# Designing a minibinder against TsaE

The target was the tRNA threonylcarbamoyladenosine biosynthesis protein TsaE, from the Bacteroidota/Chlorobiota group.

Target sequence: MSGKVLNILNNKLVTNSEDETTQLGAEFSQIFLKAGNVVALYGDLGSGKTRFVKGICKGLGFLENVTSPSFTIVNEYATKSVKIFHFDFYRVSSASEIVDIGFDDYIYDEGICVIEWADRVRDLLPPGRYDIYFRLGDSDTCREIEITKINCDSI

Starting binder: SAYLKQILEEKGISKEDQKIMLDKHEYLAYLVEMLMDEVKYGKGEEGKELIKRYQEEIKKTAKELDELAKEFGLEEEFNFKEMMDRFLGFLLNQ

Modelled complex:
Amino acid sequence: MSGKVLNILNNKLVTNSEDETTQLGAEFSQIFLKAGNVVALYGDLGSGKTRFVKGICKGLGFLENVTSPSFTIVNEYATKSVKIFHFDFYRVSSASEIVDIGFDDYIYDEGICVIEWADRVRDLLPPGRYDIYFRLGDSDTCREIEITKINCDSI
Amino acid sequence: SAYLKQILEEKGISKEDQKIMLDKHEYLAYLVEMLMDEVKYGKGEEGKELIKRYQEEIKKTAKELDELAKEFGLEEEFNFKEMMDRFLGFLLNQ
């Protein structure tokens, strides 16, 4: 990459409100997400991760309240056709907590896993997934969001 | 997508017709992925031409999906042209 960045284009997705971040999440889920998919979210507090998750759920047909499961670590949301497993690992202090909730069982289920603070479990993430990075933009309401599909070699 | 598949099943669309629409939707998702890659990594006149080509094919494919949605009675649930306009607006209006 170093020798090929001659015309740096701003290729990040840009939102300028919480509603836009929610809308982007809804569109992302409707364009890309299928049963069994895993979405790993990275970014600081206030960077838009939970708003994006609300969007993902809305795009999959789940219209009830979505909040980060900071104490429970995982929330399960059900639509008519797919379950959504929403994780928040912000408060996780040890690998035993991850094992105790049966994280592997969720990852290999046919539901959709959406994982906030995924850097705490990076070594346990499946090779096929979406990695989404959230950063603050140039203003208080601006967010920069980068979506990367990480593929298993054969798929 | 999972949501498109859910709606197709709820509307009682045949498995053959579901496959047609789901395959075309998968092609749309592929094109968006290719466009995002080219926006990030592309360069020179070749990169600019590929971006233009992917945008044109996305527009065509979204229109074809909207025609299928109308045929199957899904226009209340889906507007693929508007979805792509909004998503690409987030990507390209920087």

Every structure and binding effect described here was predicted, not measured.

## Around the target's Q30–F32 helix

We began with H25→F, in the binder's second helix, where histidine hydrogen-bonded to the backbone of target Q30 and lay against I31. Predicted affinity was far lower than for the template, our best design so far. The variant had no reliable bound position. Phenylalanine cannot make that hydrogen bond, which probably mattered.

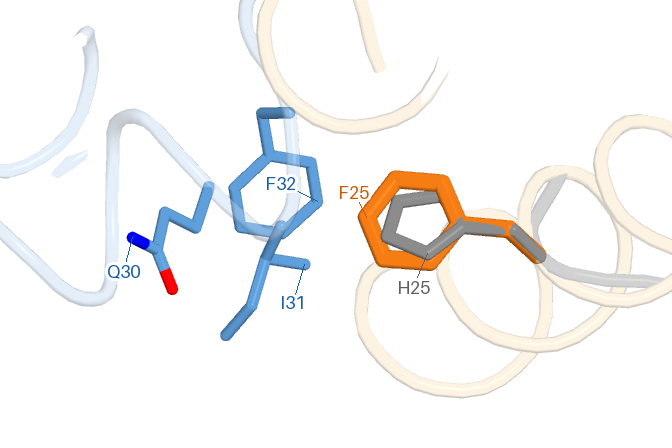
H25→F overlaid on the template's pose near target Q30, I31 and F32, with the old side chain gray, the new one orange and target residues blue. Dashes in these pictures mark polar contacts in a single prediction; a bond that most other predictions lack is treated as absent in the text.

Next came K81→S/D85→E, at fourth-helix positions without steady target contacts. The modelled complex was more stable, and this became the template. Neither new residue engaged the target, so the contacts did not explain the gain, nor could either mutation take individual credit.

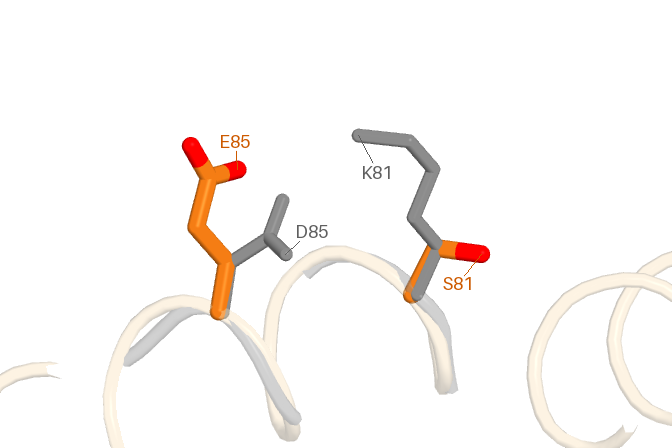
K81→S/D85→E, with no target residue close enough to draw.

V32→T altered a second-helix valine resting on target F32. The predicted interface was about as stable as before, and the template stayed. Threonine still met F32, presumably because its branched shape resembles valine's.

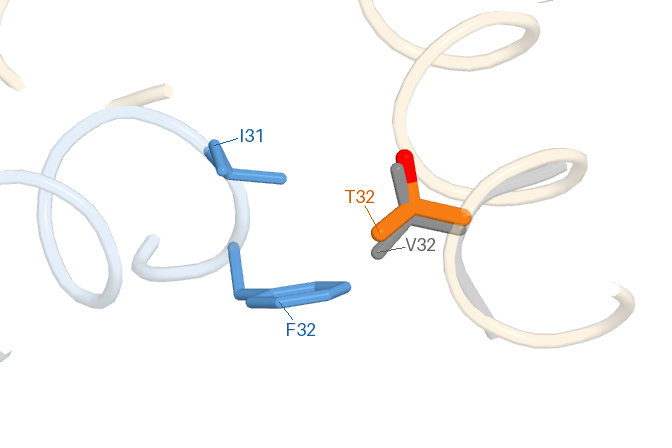
V32→T beside target I31 and F32.

T61→V made the opposite exchange in the third helix, at a residue with no lasting target contact. The binder's hold was expected to stay about the same, so the mutation was not kept. Valine also stayed clear of the target, leaving it little chance to contribute.

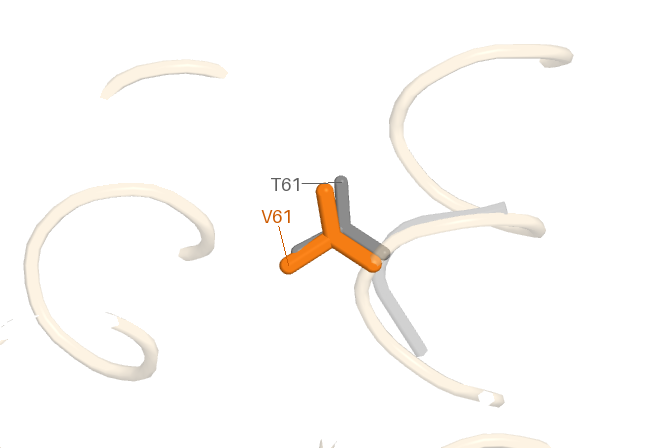
T61→V, with no target residue within drawing distance.

M83→R/R86→H changed the fourth helix, where M83 leaned on target E27 and I31 and R86 formed a salt bridge with E27. Predicted binding worsened sharply, and no dependable pose emerged. A charge beside hydrophobic I31 could have been responsible, as could a short, mostly neutral histidine facing E27; the pair did not separate these explanations.

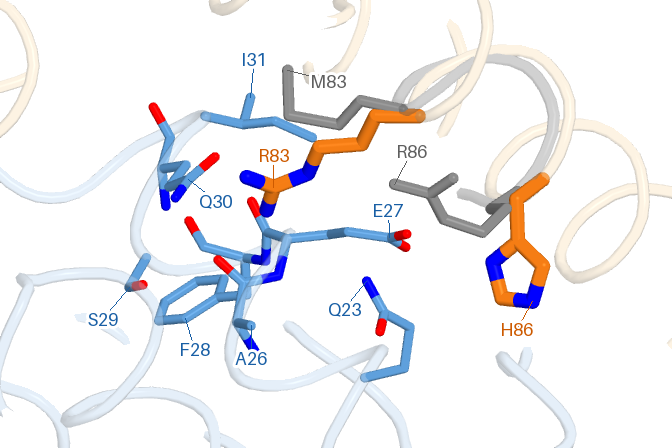
M83→R/R86→H overlaid on the template's pose, near target residues including Q23, E27 and I31.

## The target's lysines

E10→Q removed the charge from a first-helix glutamate paired with target K80. Computed affinity was similar, and the template remained. Glutamine only grazed K80, suggesting that this salt bridge contributed little.

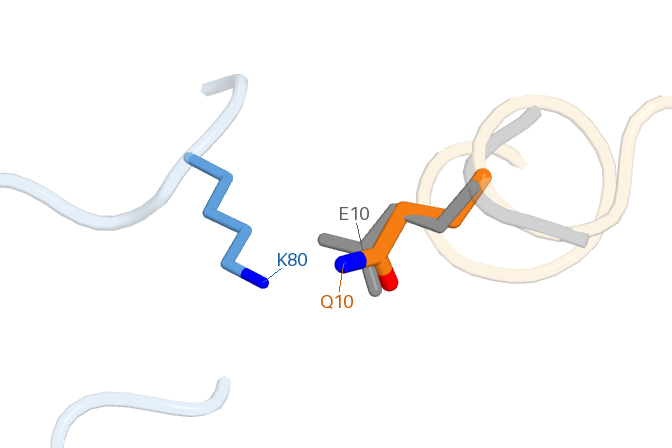
E10→Q near target K80.

E33→S shortened a second-helix glutamate that touched target F32 and formed a salt bridge with K149. The predicted complex was much less stable. Serine merely brushed target L9 and F32, the binder shifted, and its Y3 and V39 lost contacts. This salt bridge seemed to help hold the binder in place.

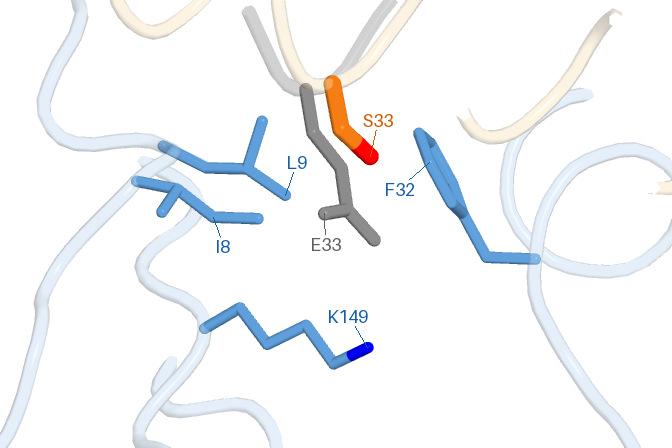
E33→S among target I8, L9, F32 and K149.

S1→D changed the binder's N-terminal residue, which touched target Q30 and hydrogen-bonded to its backbone. The modelled interface was less stable. Aspartate made backbone-to-backbone bonds with target Q30 and L33 and touched K34, while binder E33 lost its packing against K149. That loss also accompanied the harmless E10→Q, so the contacts offered no clear explanation.

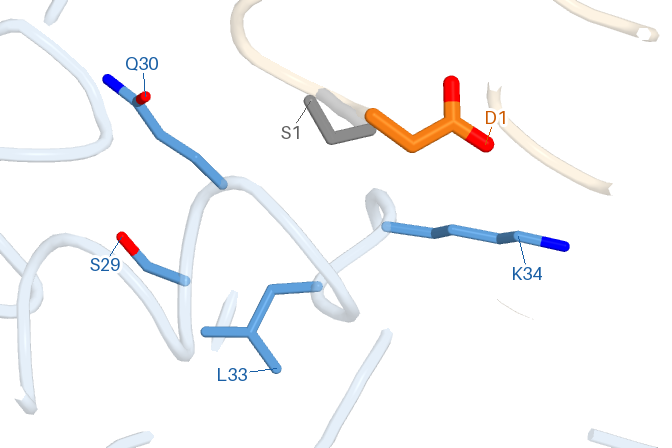
S1→D near target S29, Q30, L33 and K34.

## The L13 patch and the N11 loop

F87→Y added a hydroxyl to a fourth-helix ring nestled against target L13, L24 and I31. The binder's hold was predicted to loosen greatly. Tyrosine kept all three neighbours, although binder E33 and V39 lost some packing. The likely cost was burying a polar group among hydrophobic side chains.

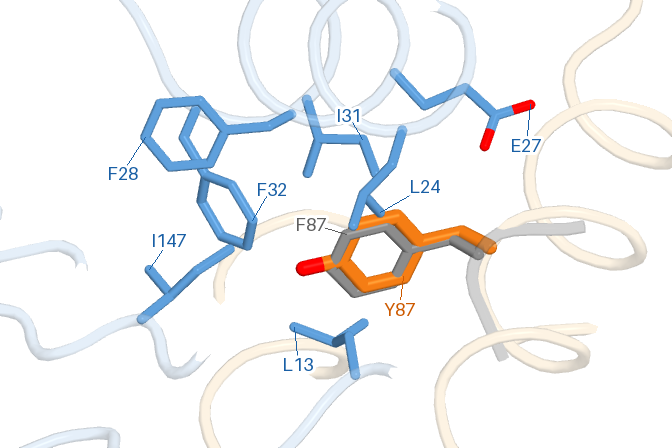
F87→Y among target residues including L13, L24, F28 and I31.

K40→R replaced a second-helix lysine that formed a salt bridge with target E146. Predicted binding improved, and this became the template. Arginine kept the bridge, lay against target N11 and E146, and hydrogen-bonded to T148. Its broad guanidinium group apparently served several partners at once.

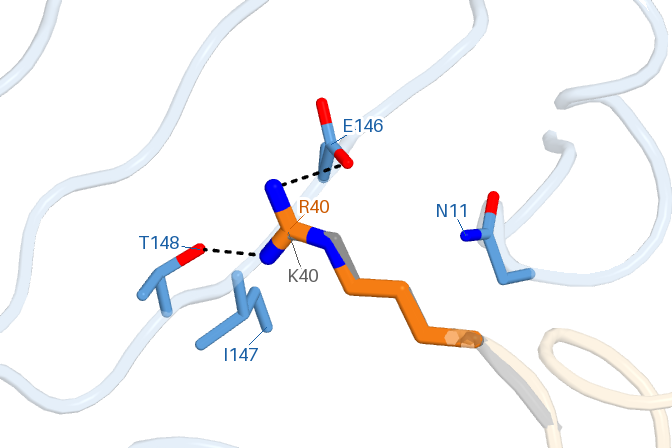
K40→R beside target N11, E146, I147 and T148.

Next door, V39→K replaced a valine that only skimmed target N10 and N11. Computed affinity was higher, and the mutation joined the template. K39 rested on both asparagines and hydrogen-bonded with N10 through both its own backbone and the target's. Binder R40 also settled against T148, and L91 against N11. A longer, polar side chain probably suited this loop better.

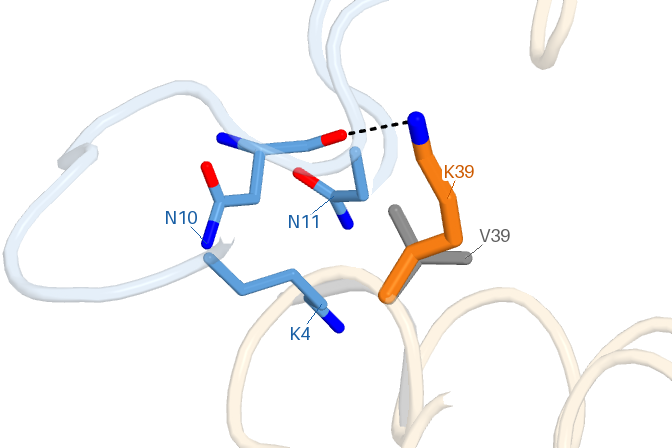
V39→K near target K4, N10 and N11.

L91→D put an acid in the fourth helix, where leucine touched target N11 and L13. The modelled complex was far less stable. Aspartate retained only L13; binder K39 and R40 lost their packing on N11, and R40 its bond to T148. New contacts elsewhere did not compensate. A charge against hydrophobic L13 probably unsettled this corner.

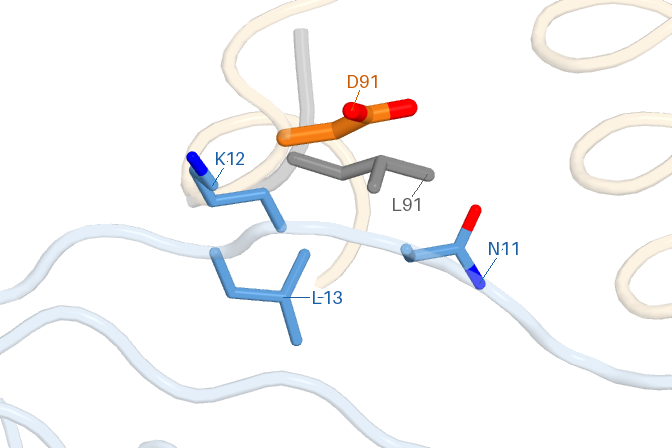
L91→D beside target N11, K12 and L13.

## K149 and the E20–F32 helix

E33→I returned to the binder glutamate paired with target K149. The predicted interface was less stable. Isoleucine rested on target F32 but left K149 unpartnered, and binder Q6, R40 and M83 lost contacts. Like serine, it lacked the negative charge, which was probably what both replacements were missing.

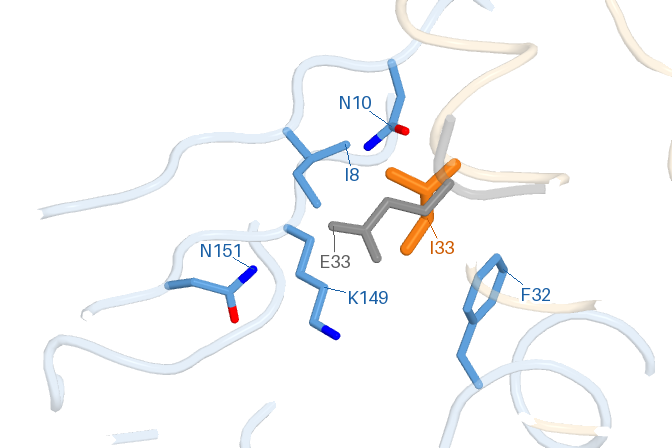
E33→I among target I8, N10, F32, K149 and N151.

A29→V/I51→D enlarged a second-helix alanine lying against target I31 and F32, and charged a third-helix position with no steady target contact. The binder's hold was expected to loosen. V29 kept both neighbours and D51 gained none, while binder K39 and R40 lost their packing on target N11. Valine may have crowded the interface, or aspartate may have disturbed the binder's fold; neither was tested alone.

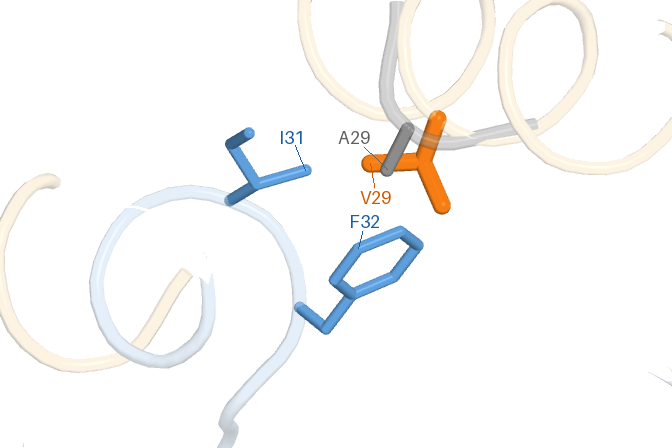
The A29→V mutation beside target I31 and F32.

R86→K exchanged one positive residue for another, where the binder's arginine touched target Q23 and formed a salt bridge with E27. Predicted binding worsened greatly. Lysine scarcely reached either partner, and binder R40 and L91 also lost packing. Charge alone seemed insufficient: arginine's reach and hydrogen-bonding geometry probably mattered, consistent with the earlier variant carrying histidine here.

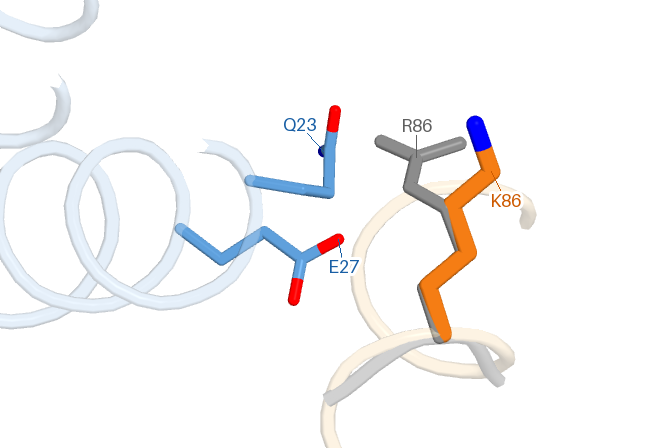
R86→K near target Q23 and E27.

Y3→W/K39→V enlarged a first-helix ring touching target Q30, L60 and G61, and removed the lysine engaging N10 and N11. Computed affinity was lower. Tryptophan kept only Q30, and valine made no steady contact. Undoing the earlier gain at position 39 probably accounted for some of the loss, so tryptophan's share remained uncertain.

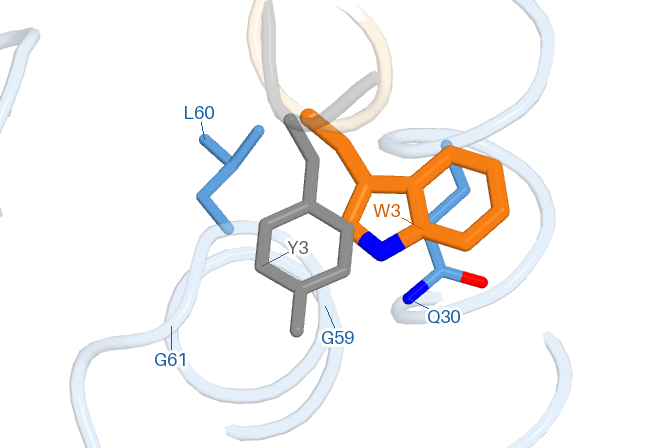
The Y3→W mutation near target Q30, G59, L60 and G61.

F87→I removed the binder's ring from target L13, L24 and I31, at a position whose backbone also bonded to E27. The modelled complex was much less stable. Isoleucine touched E27 and I31 but neither leucine, and binder F90 lost its backbone bond to target V14. Together with tyrosine, this suggested a site needing both a ring's reach and a wholly nonpolar side chain.

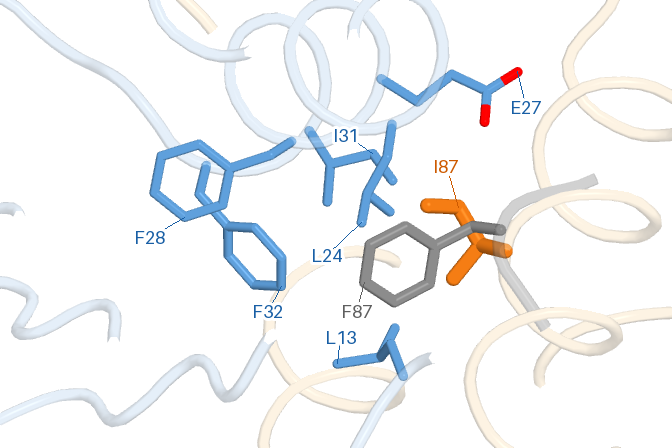
F87→I among target L13, L24, E27, F28, I31 and F32.

## What the target asks of a binder

The best design carried V39→K/K40→R/K81→S/D85→E. It was predicted to bind far better than the starting binder, with a confidently modelled interface.

Final binder: SAYLKQILEEKGISKEDQKIMLDKHEYLAYLVEMLMDEKRYGKGEEGKELIKRYQEEIKKTAKELDELAKEFGLEEEFNFSEMMERFLGFLLNQ

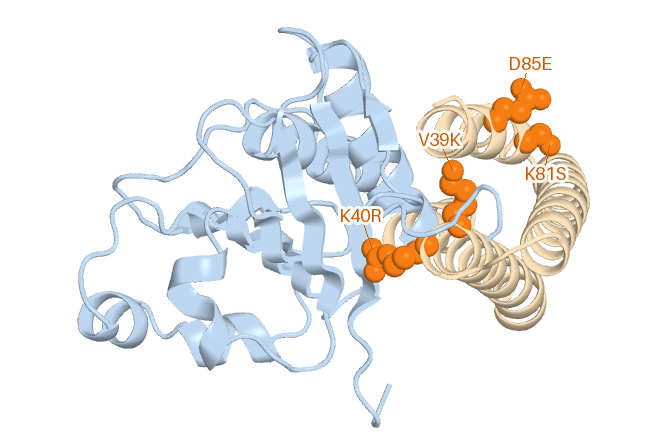
The final complex, with the target pale blue, the binder pale orange and side chains differing from the start as orange spheres.

The predictions favored a nonpolar centre over target L13, L24, I31 and F32. Binder F87 and L91 mattered here, supported by A29, V32, M83, M84 and F90, although M84 and F90 were never varied. Position 87 wanted phenylalanine and position 91 preferred leucine to an acid, while position 32 tolerated threonine.

Around that centre, the models favored specific polar partners: binder H25 for the backbone of target Q30, E33 for K149, R86 for E27, R40 for E146 and T148, and K39 for the N10–N11 loop. They also preferred serine to aspartate at the binder's N-terminus, and the S81/E85 pair for reasons the contacts left open. Binder positions 10 and 61 accepted conservative changes.

The predictions argued against adding polarity at 87 or 91, removing the ring at 87, and giving up the hydrogen bond at 25 or the charge at 33. They also warned against treating lysine and arginine as interchangeable, since both of this target's bridged glutamates, E27 and E146, favored arginine.